# Substitutions in a nanobody against a Mesorhizobium DUF982 protein

Our target is a DUF982 domain-containing protein from Mesorhizobium: MKGSRPVISLLDFDILSRALTSAIRESPESDSMVQARELVCLYTGKKSADQNLIAALLHASRAQLDVEASKTNRPARID

Our starting binder is a nanobody: EVQLVESGGGLVKPGGSLRLSCAASGRPISSYYMAWFRQAPGKEREFVSAILRQGVLLYADSVKGRFTISRDNAKNSLYLQMNSLRAEDTAVYYCAAVPSAADLGSAGRYDYWGQGTLVTVSS

Let's begin with the site, numbering each chain sequentially. The target offers a short strand, Val7 to Ser9, and a helical face running from Asn52 to Val67. The binder's CDR2 pairs with the strand, backbone to backbone, and reaches across to the helix, which CDR1 and CDR3 also touch.

Every structure and change in binding that follows is computed, and none has been measured.

## Trial 1: Q54V

We start in CDR2, where binder Gln54 rests on target Ala55 and Ala56 and hydrogen-bonds to His59. The Q54V variant shows poorer predicted binding, so we keep the starting design. No reliable pose emerges, but valine plausibly lacks the reach and polar tip for that bond.

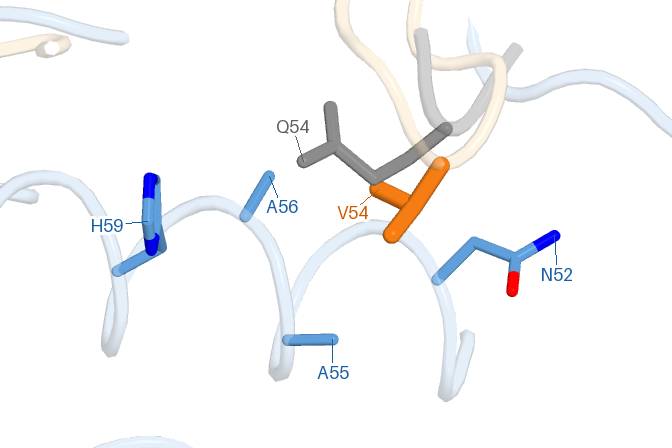
Q54V, with the old side chain gray, the new one orange, and target Asn52, Ala55, Ala56 and His59 blue. Throughout, dashed lines are the polar contacts of just the one model drawn; the description keeps to bonds found in a majority of the models.

## Trial 2: Y33N

Binder Tyr33, in CDR1, also hydrogen-bonds to target His59, and here it becomes asparagine. The predicted effect on binding is highly favorable, and this becomes the current lead.

Asn33 only grazes the histidine, but binder Arg53 and Ala101 now settle against it, while binder Ile51 meets target Arg5. Removing the ring may let these particular neighbors fit more closely.

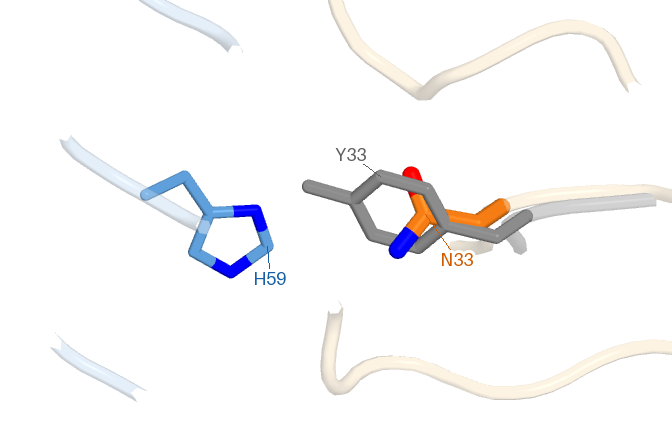
Y33N beside target His59.

## Trial 3: G55D

Binder Gly55, in CDR2, just brushes target Arg5 and Pro6. With aspartate here, the binder is expected to bind more strongly, so we carry Y33N+G55D forward.

Asp55 lies against target Arg5 and forms a salt bridge, the likely source of the gain. That arginine loses its packing with binder Ile51, but is no longer close to the like charge of binder Arg71. Binder Gln54 also gains a backbone hydrogen bond with target Asn52.

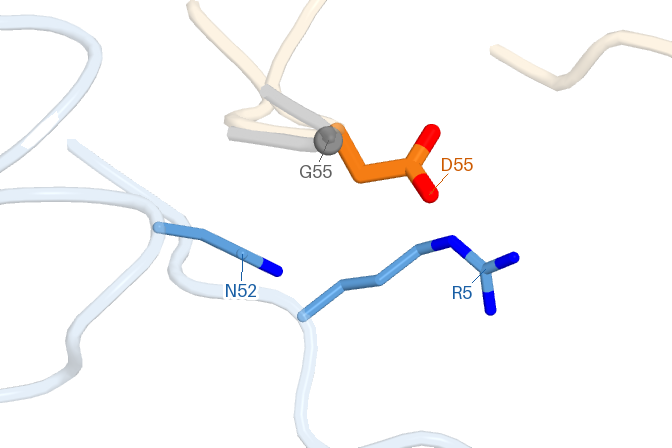
G55D with target Arg5 and Asn52.

## Trial 4: A107S

Binder Ala107, in CDR3, has no lasting contact with the target, and serine adds a hydroxyl. The A107S variant shows much poorer predicted binding than the current lead, and we drop it.

Serine makes no lasting contact either, yet the pose shifts. Binder Arg53 loses a hydrogen bond to target His59, while binder Asp103 moves away from the like-charged target Asp14. These changes don't readily explain so large a loss.

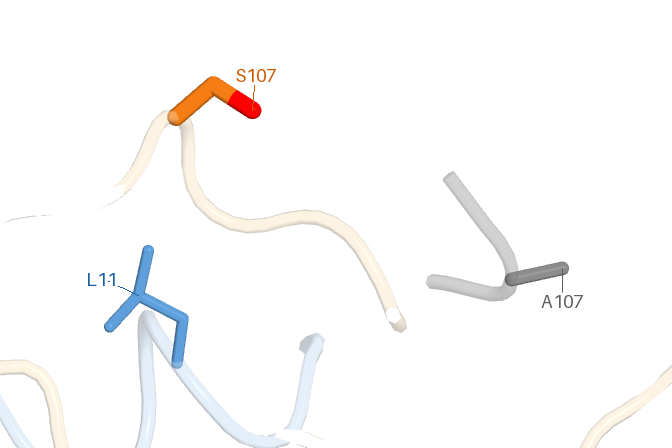
A107S with target Leu11, the old binder laid onto the new pose.

## Trial 5: R53Y

Now binder Arg53, the CDR2 residue making that bond to target His59, becomes tyrosine. The predicted effect is essentially null, and arginine stays. Tyrosine leans against the histidine, so packing may stand in for the hydrogen bond.

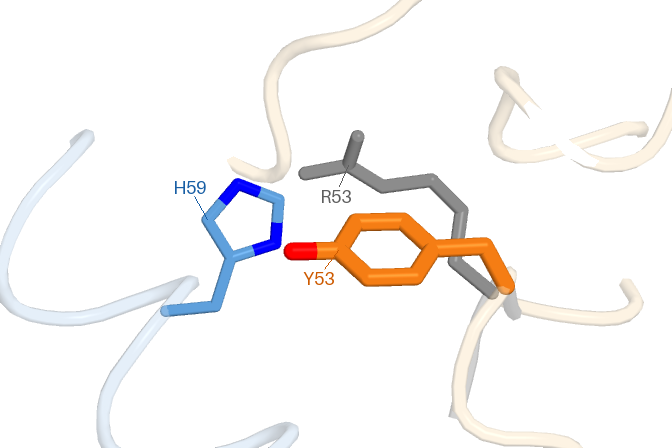
R53Y beside target His59.

## Trial 6: A102M

Binder Ala102, in CDR3, sits on target Ala63. If we lengthen it to methionine, the binder is predicted to bind less strongly, so alanine remains.

Methionine reaches target Gln64 and Val67 as well as Ala63. Holding a flexible chain against this surface may cost more than the added contact returns.

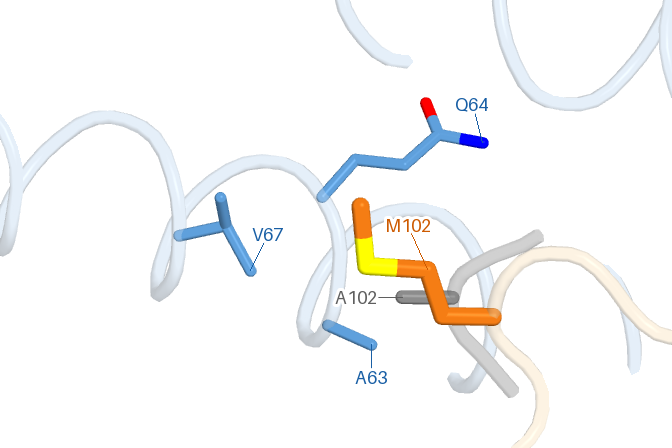
A102M with target Ala63, Gln64 and Val67.

## Trial 7: Q54H

Binder Gln54 now touches target Asn52, Ala55 and Ala56, with hydrogen bonds to Asn52 and His59. The Q54H variant shows weaker computed binding and is set aside.

The new ring lies against target Ala55, Ala56 and His59, but makes neither bond. Taken with valine, this suggests that glutamine's length and amide both suit the spot.

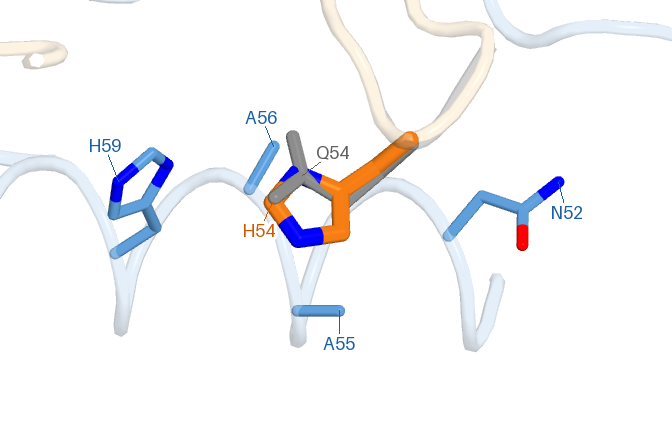
Q54H with target Asn52, Ala55, Ala56 and His59.

## Trial 8: N33S

Binder Asn33, in glancing contact with target His59, shrinks to serine. The predicted effect is strongly unfavorable, so we retain asparagine.

Serine has no stable hold on the target. Binder Arg53 loses its bond to target His59, and binder Tyr59 its backbone pairing with target Ile8. The damage seems indirect, and a smaller side chain alone evidently doesn't account for the earlier gain.

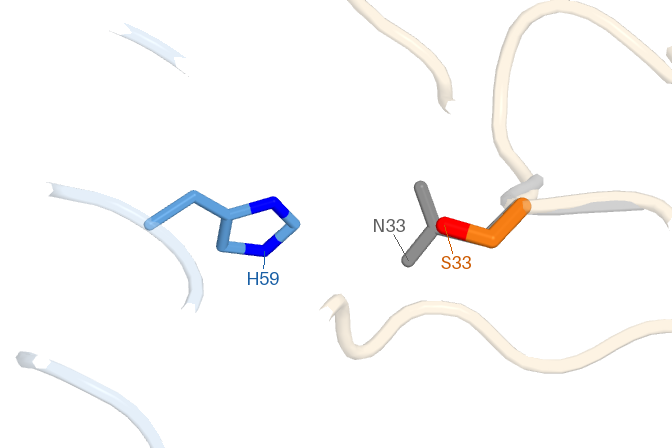
N33S beside target His59.

## Trial 9: R53I

We return to binder Arg53 and its hydrogen bond with target His59. With isoleucine instead, the binder is expected to bind more strongly, making Y33N+R53I+G55D the current lead.

Isoleucine hardly reaches the histidine, so the contacts don't explain the gain. As with tyrosine, arginine's hydrogen bond appears dispensable.

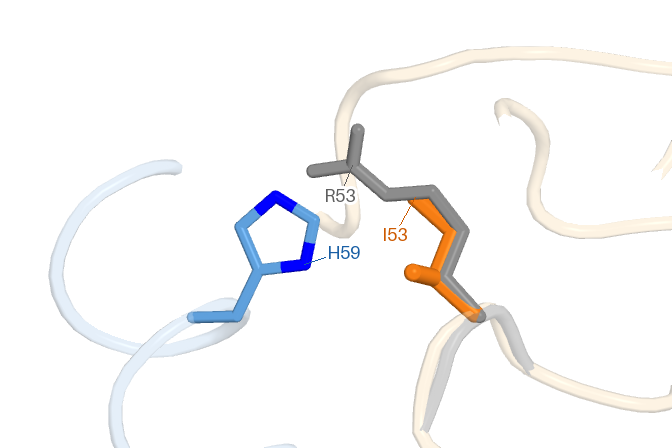
R53I beside target His59.

## Trial 10: D55E

Binder Asp55, salt-bridged to target Arg5, grows by one methylene. The D55E variant shows about the same predicted binding, and we stay with aspartate.

Glutamate preserves the packing and the bridge, and elsewhere binder Arg109 meets target Val67. The negative charge probably matters more than the exact length.

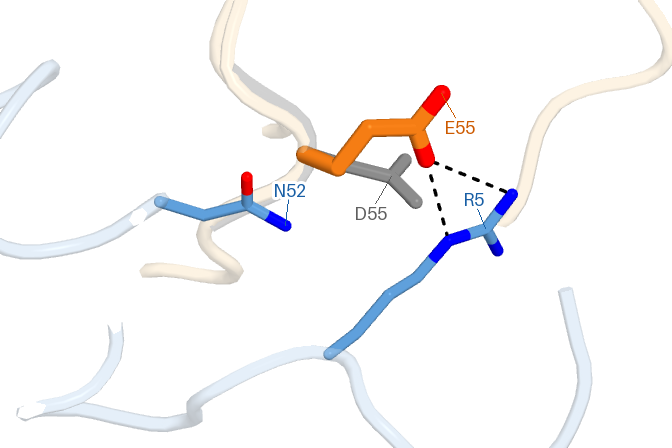
D55E with target Arg5 and Asn52.

## Trial 11: L58Y

Binder Leu58, in CDR2, nestles against target Ile8 and Phe13, and here it becomes tyrosine. The computed effect is very unfavorable, so leucine stays.

The pose is too uncertain for us to read contacts. One possibility is that a large, rigid ring cannot fit where leucine does.

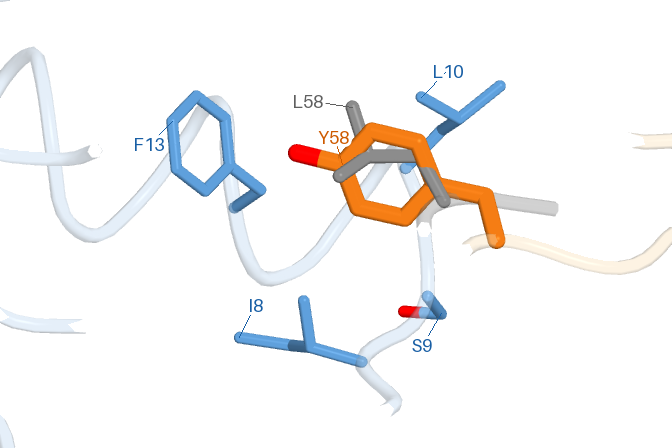
L58Y with target Ile8, Ser9, Leu10 and Phe13.

## Trial 12: A101I

Binder Ala101, in CDR3, lies against target His59 and Ala60. If it becomes isoleucine, the binder is predicted to bind less strongly, and we keep alanine.

Isoleucine retains both contacts and adds target Ala56, while binder Leu58 picks up target Leu10. As at neighboring position 102, extra contact doesn't help, perhaps because this loop sits too near the helix to take bulk comfortably.

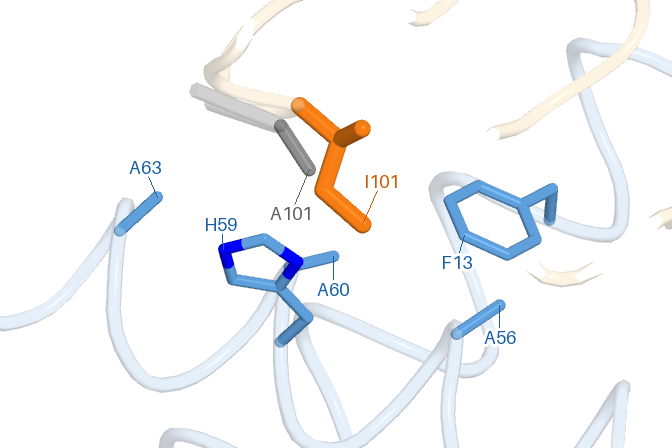
A101I with target Phe13, Ala56, His59, Ala60 and Ala63.

## Trial 13: N33Y

Binder Asn33, still just grazing target His59, reverts to the original tyrosine. The N33Y variant shows roughly unchanged predicted binding, so the current lead stands.

This time tyrosine only brushes the histidine, without its former hydrogen bond. Why did the same choice matter so much before? Binder positions 53 and 55 have since changed, so the effect probably depends on those neighbors.

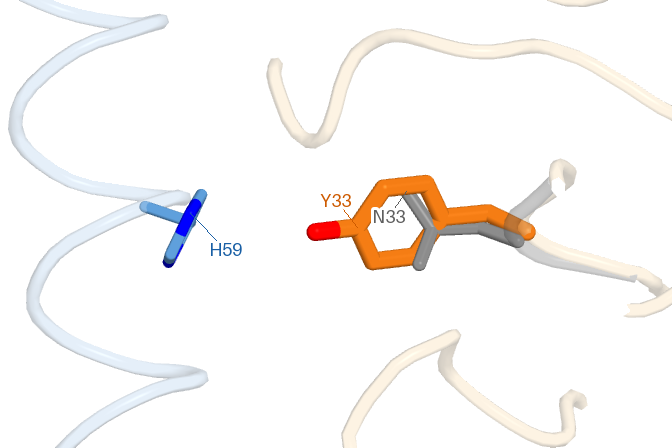
N33Y beside target His59.

## Trial 14: L57F

Binder Leu57, in CDR2, touches target Arg5 and Val7 and makes backbone hydrogen bonds with target Pro6 and Ile8. The prediction for phenylalanine here is about neutral, and leucine remains.

All those contacts survive, though binder Asp55 loses its packing against target Arg5. This position seems to work largely through its backbone, which would explain the tolerance.

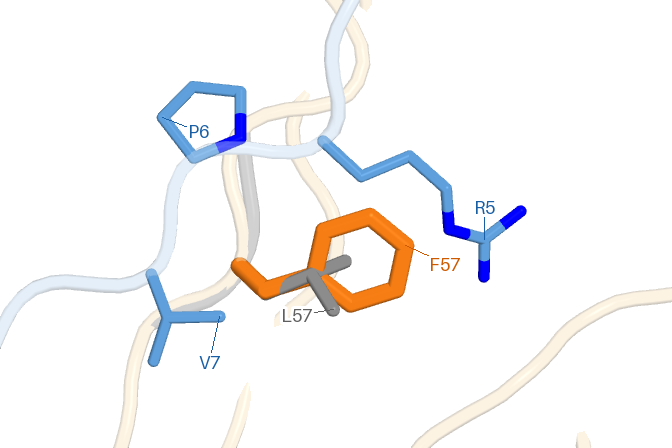
L57F with target Arg5, Pro6 and Val7.

## Trial 15: I51T

Binder Ile51, in CDR2, now scarcely reaches target Arg5. With threonine there, the binder is expected to bind about as strongly, and we keep isoleucine. Threonine makes no persistent contact, suggesting that this position contributes little to the present interface.

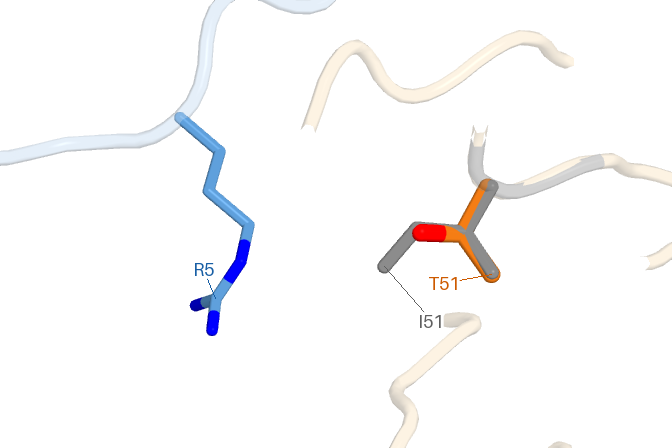
I51T with target Arg5.

## Trial 16: N33H

Binder Asn33, at the fringe of target His59, now becomes histidine. The N33H variant shows little change in modelled binding and is not adopted.

The two histidines pack together and share a hydrogen bond. Meanwhile binder Ala102 gains target Gln64, but binder Ala101 loses target His59 and Ala60. The gains and losses may simply cancel.

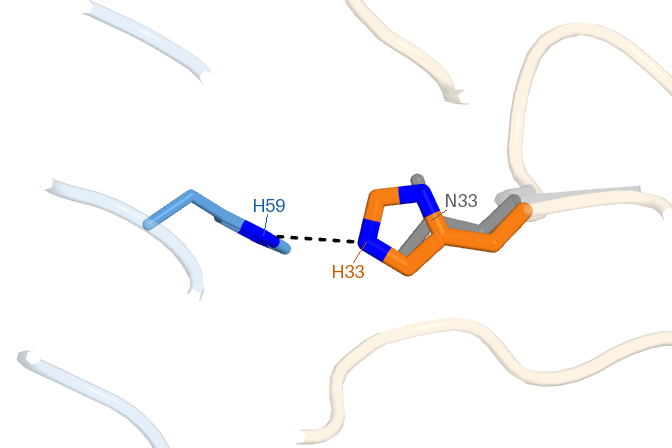
N33H beside target His59.

## Trial 17: L58W

Binder Leu58, seated on target Ile8 and Phe13, becomes tryptophan. The predicted effect is severely unfavorable, and we retain leucine.

Tryptophan contacts target Ser9, Leu10 and Phe13 and hydrogen-bonds to the backbone of Ile8. However, binder Tyr59 loses its backbone bonds with target Ile8 and Leu10. The bulky ring probably pries the paired strands apart, which could also explain the tyrosine result.

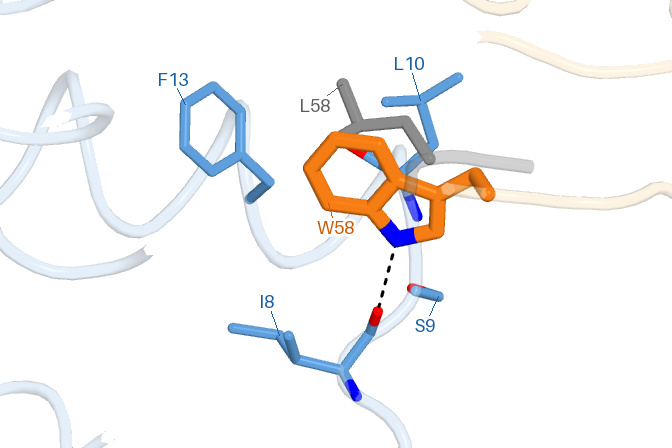
L58W with target Ile8, Ser9, Leu10 and Phe13.

## The final design: Y33N+R53I+G55D

Our best design has a confidently modelled interface and is predicted to bind far better than the starting nanobody.

Here is its sequence: EVQLVESGGGLVKPGGSLRLSCAASGRPISSYNMAWFRQAPGKEREFVSAILIQDVLLYADSVKGRFTISRDNAKNSLYLQMNSLRAEDTAVYYCAAVPSAADLGSAGRYDYWGQGTLVTVSS

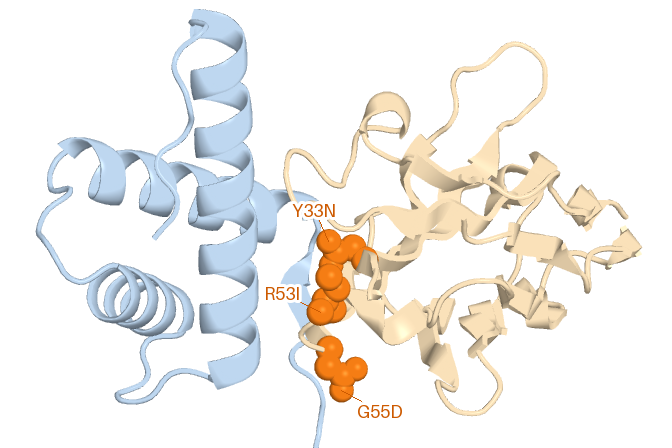
The final complex, with the target pale blue, the binder pale orange, and the Y33N+R53I+G55D side chains as orange spheres.

## What this target wants from a binder

The predictions favor an interface built on CDR2. Binder Leu57 and Tyr59 pair their backbones with the target's strand, and Leu58 fits against target Ile8 and Phe13. Binder Phe47, Leu52 and Val56 add hydrophobic packing, although we never varied them.

Around that core, they favor glutamine at binder position 54, linking target Asn52 and His59, and either acidic residue at 55, facing target Arg5. Against the helix, alanine at binder positions 101 and 102 does better than the larger residues tried.

Near target His59, the preferences are harder to explain. Isoleucine does best of those tried at binder position 53, despite minimal contact. Asparagine serves well at 33, and tyrosine and histidine match it once Ile53 and Asp55 are present.

The predictions argue against large aromatics at binder position 58, valine or histidine at 54, and serine at 33 or 107. Above all, they favor keeping the backbone pairing intact over adding side-chain contacts.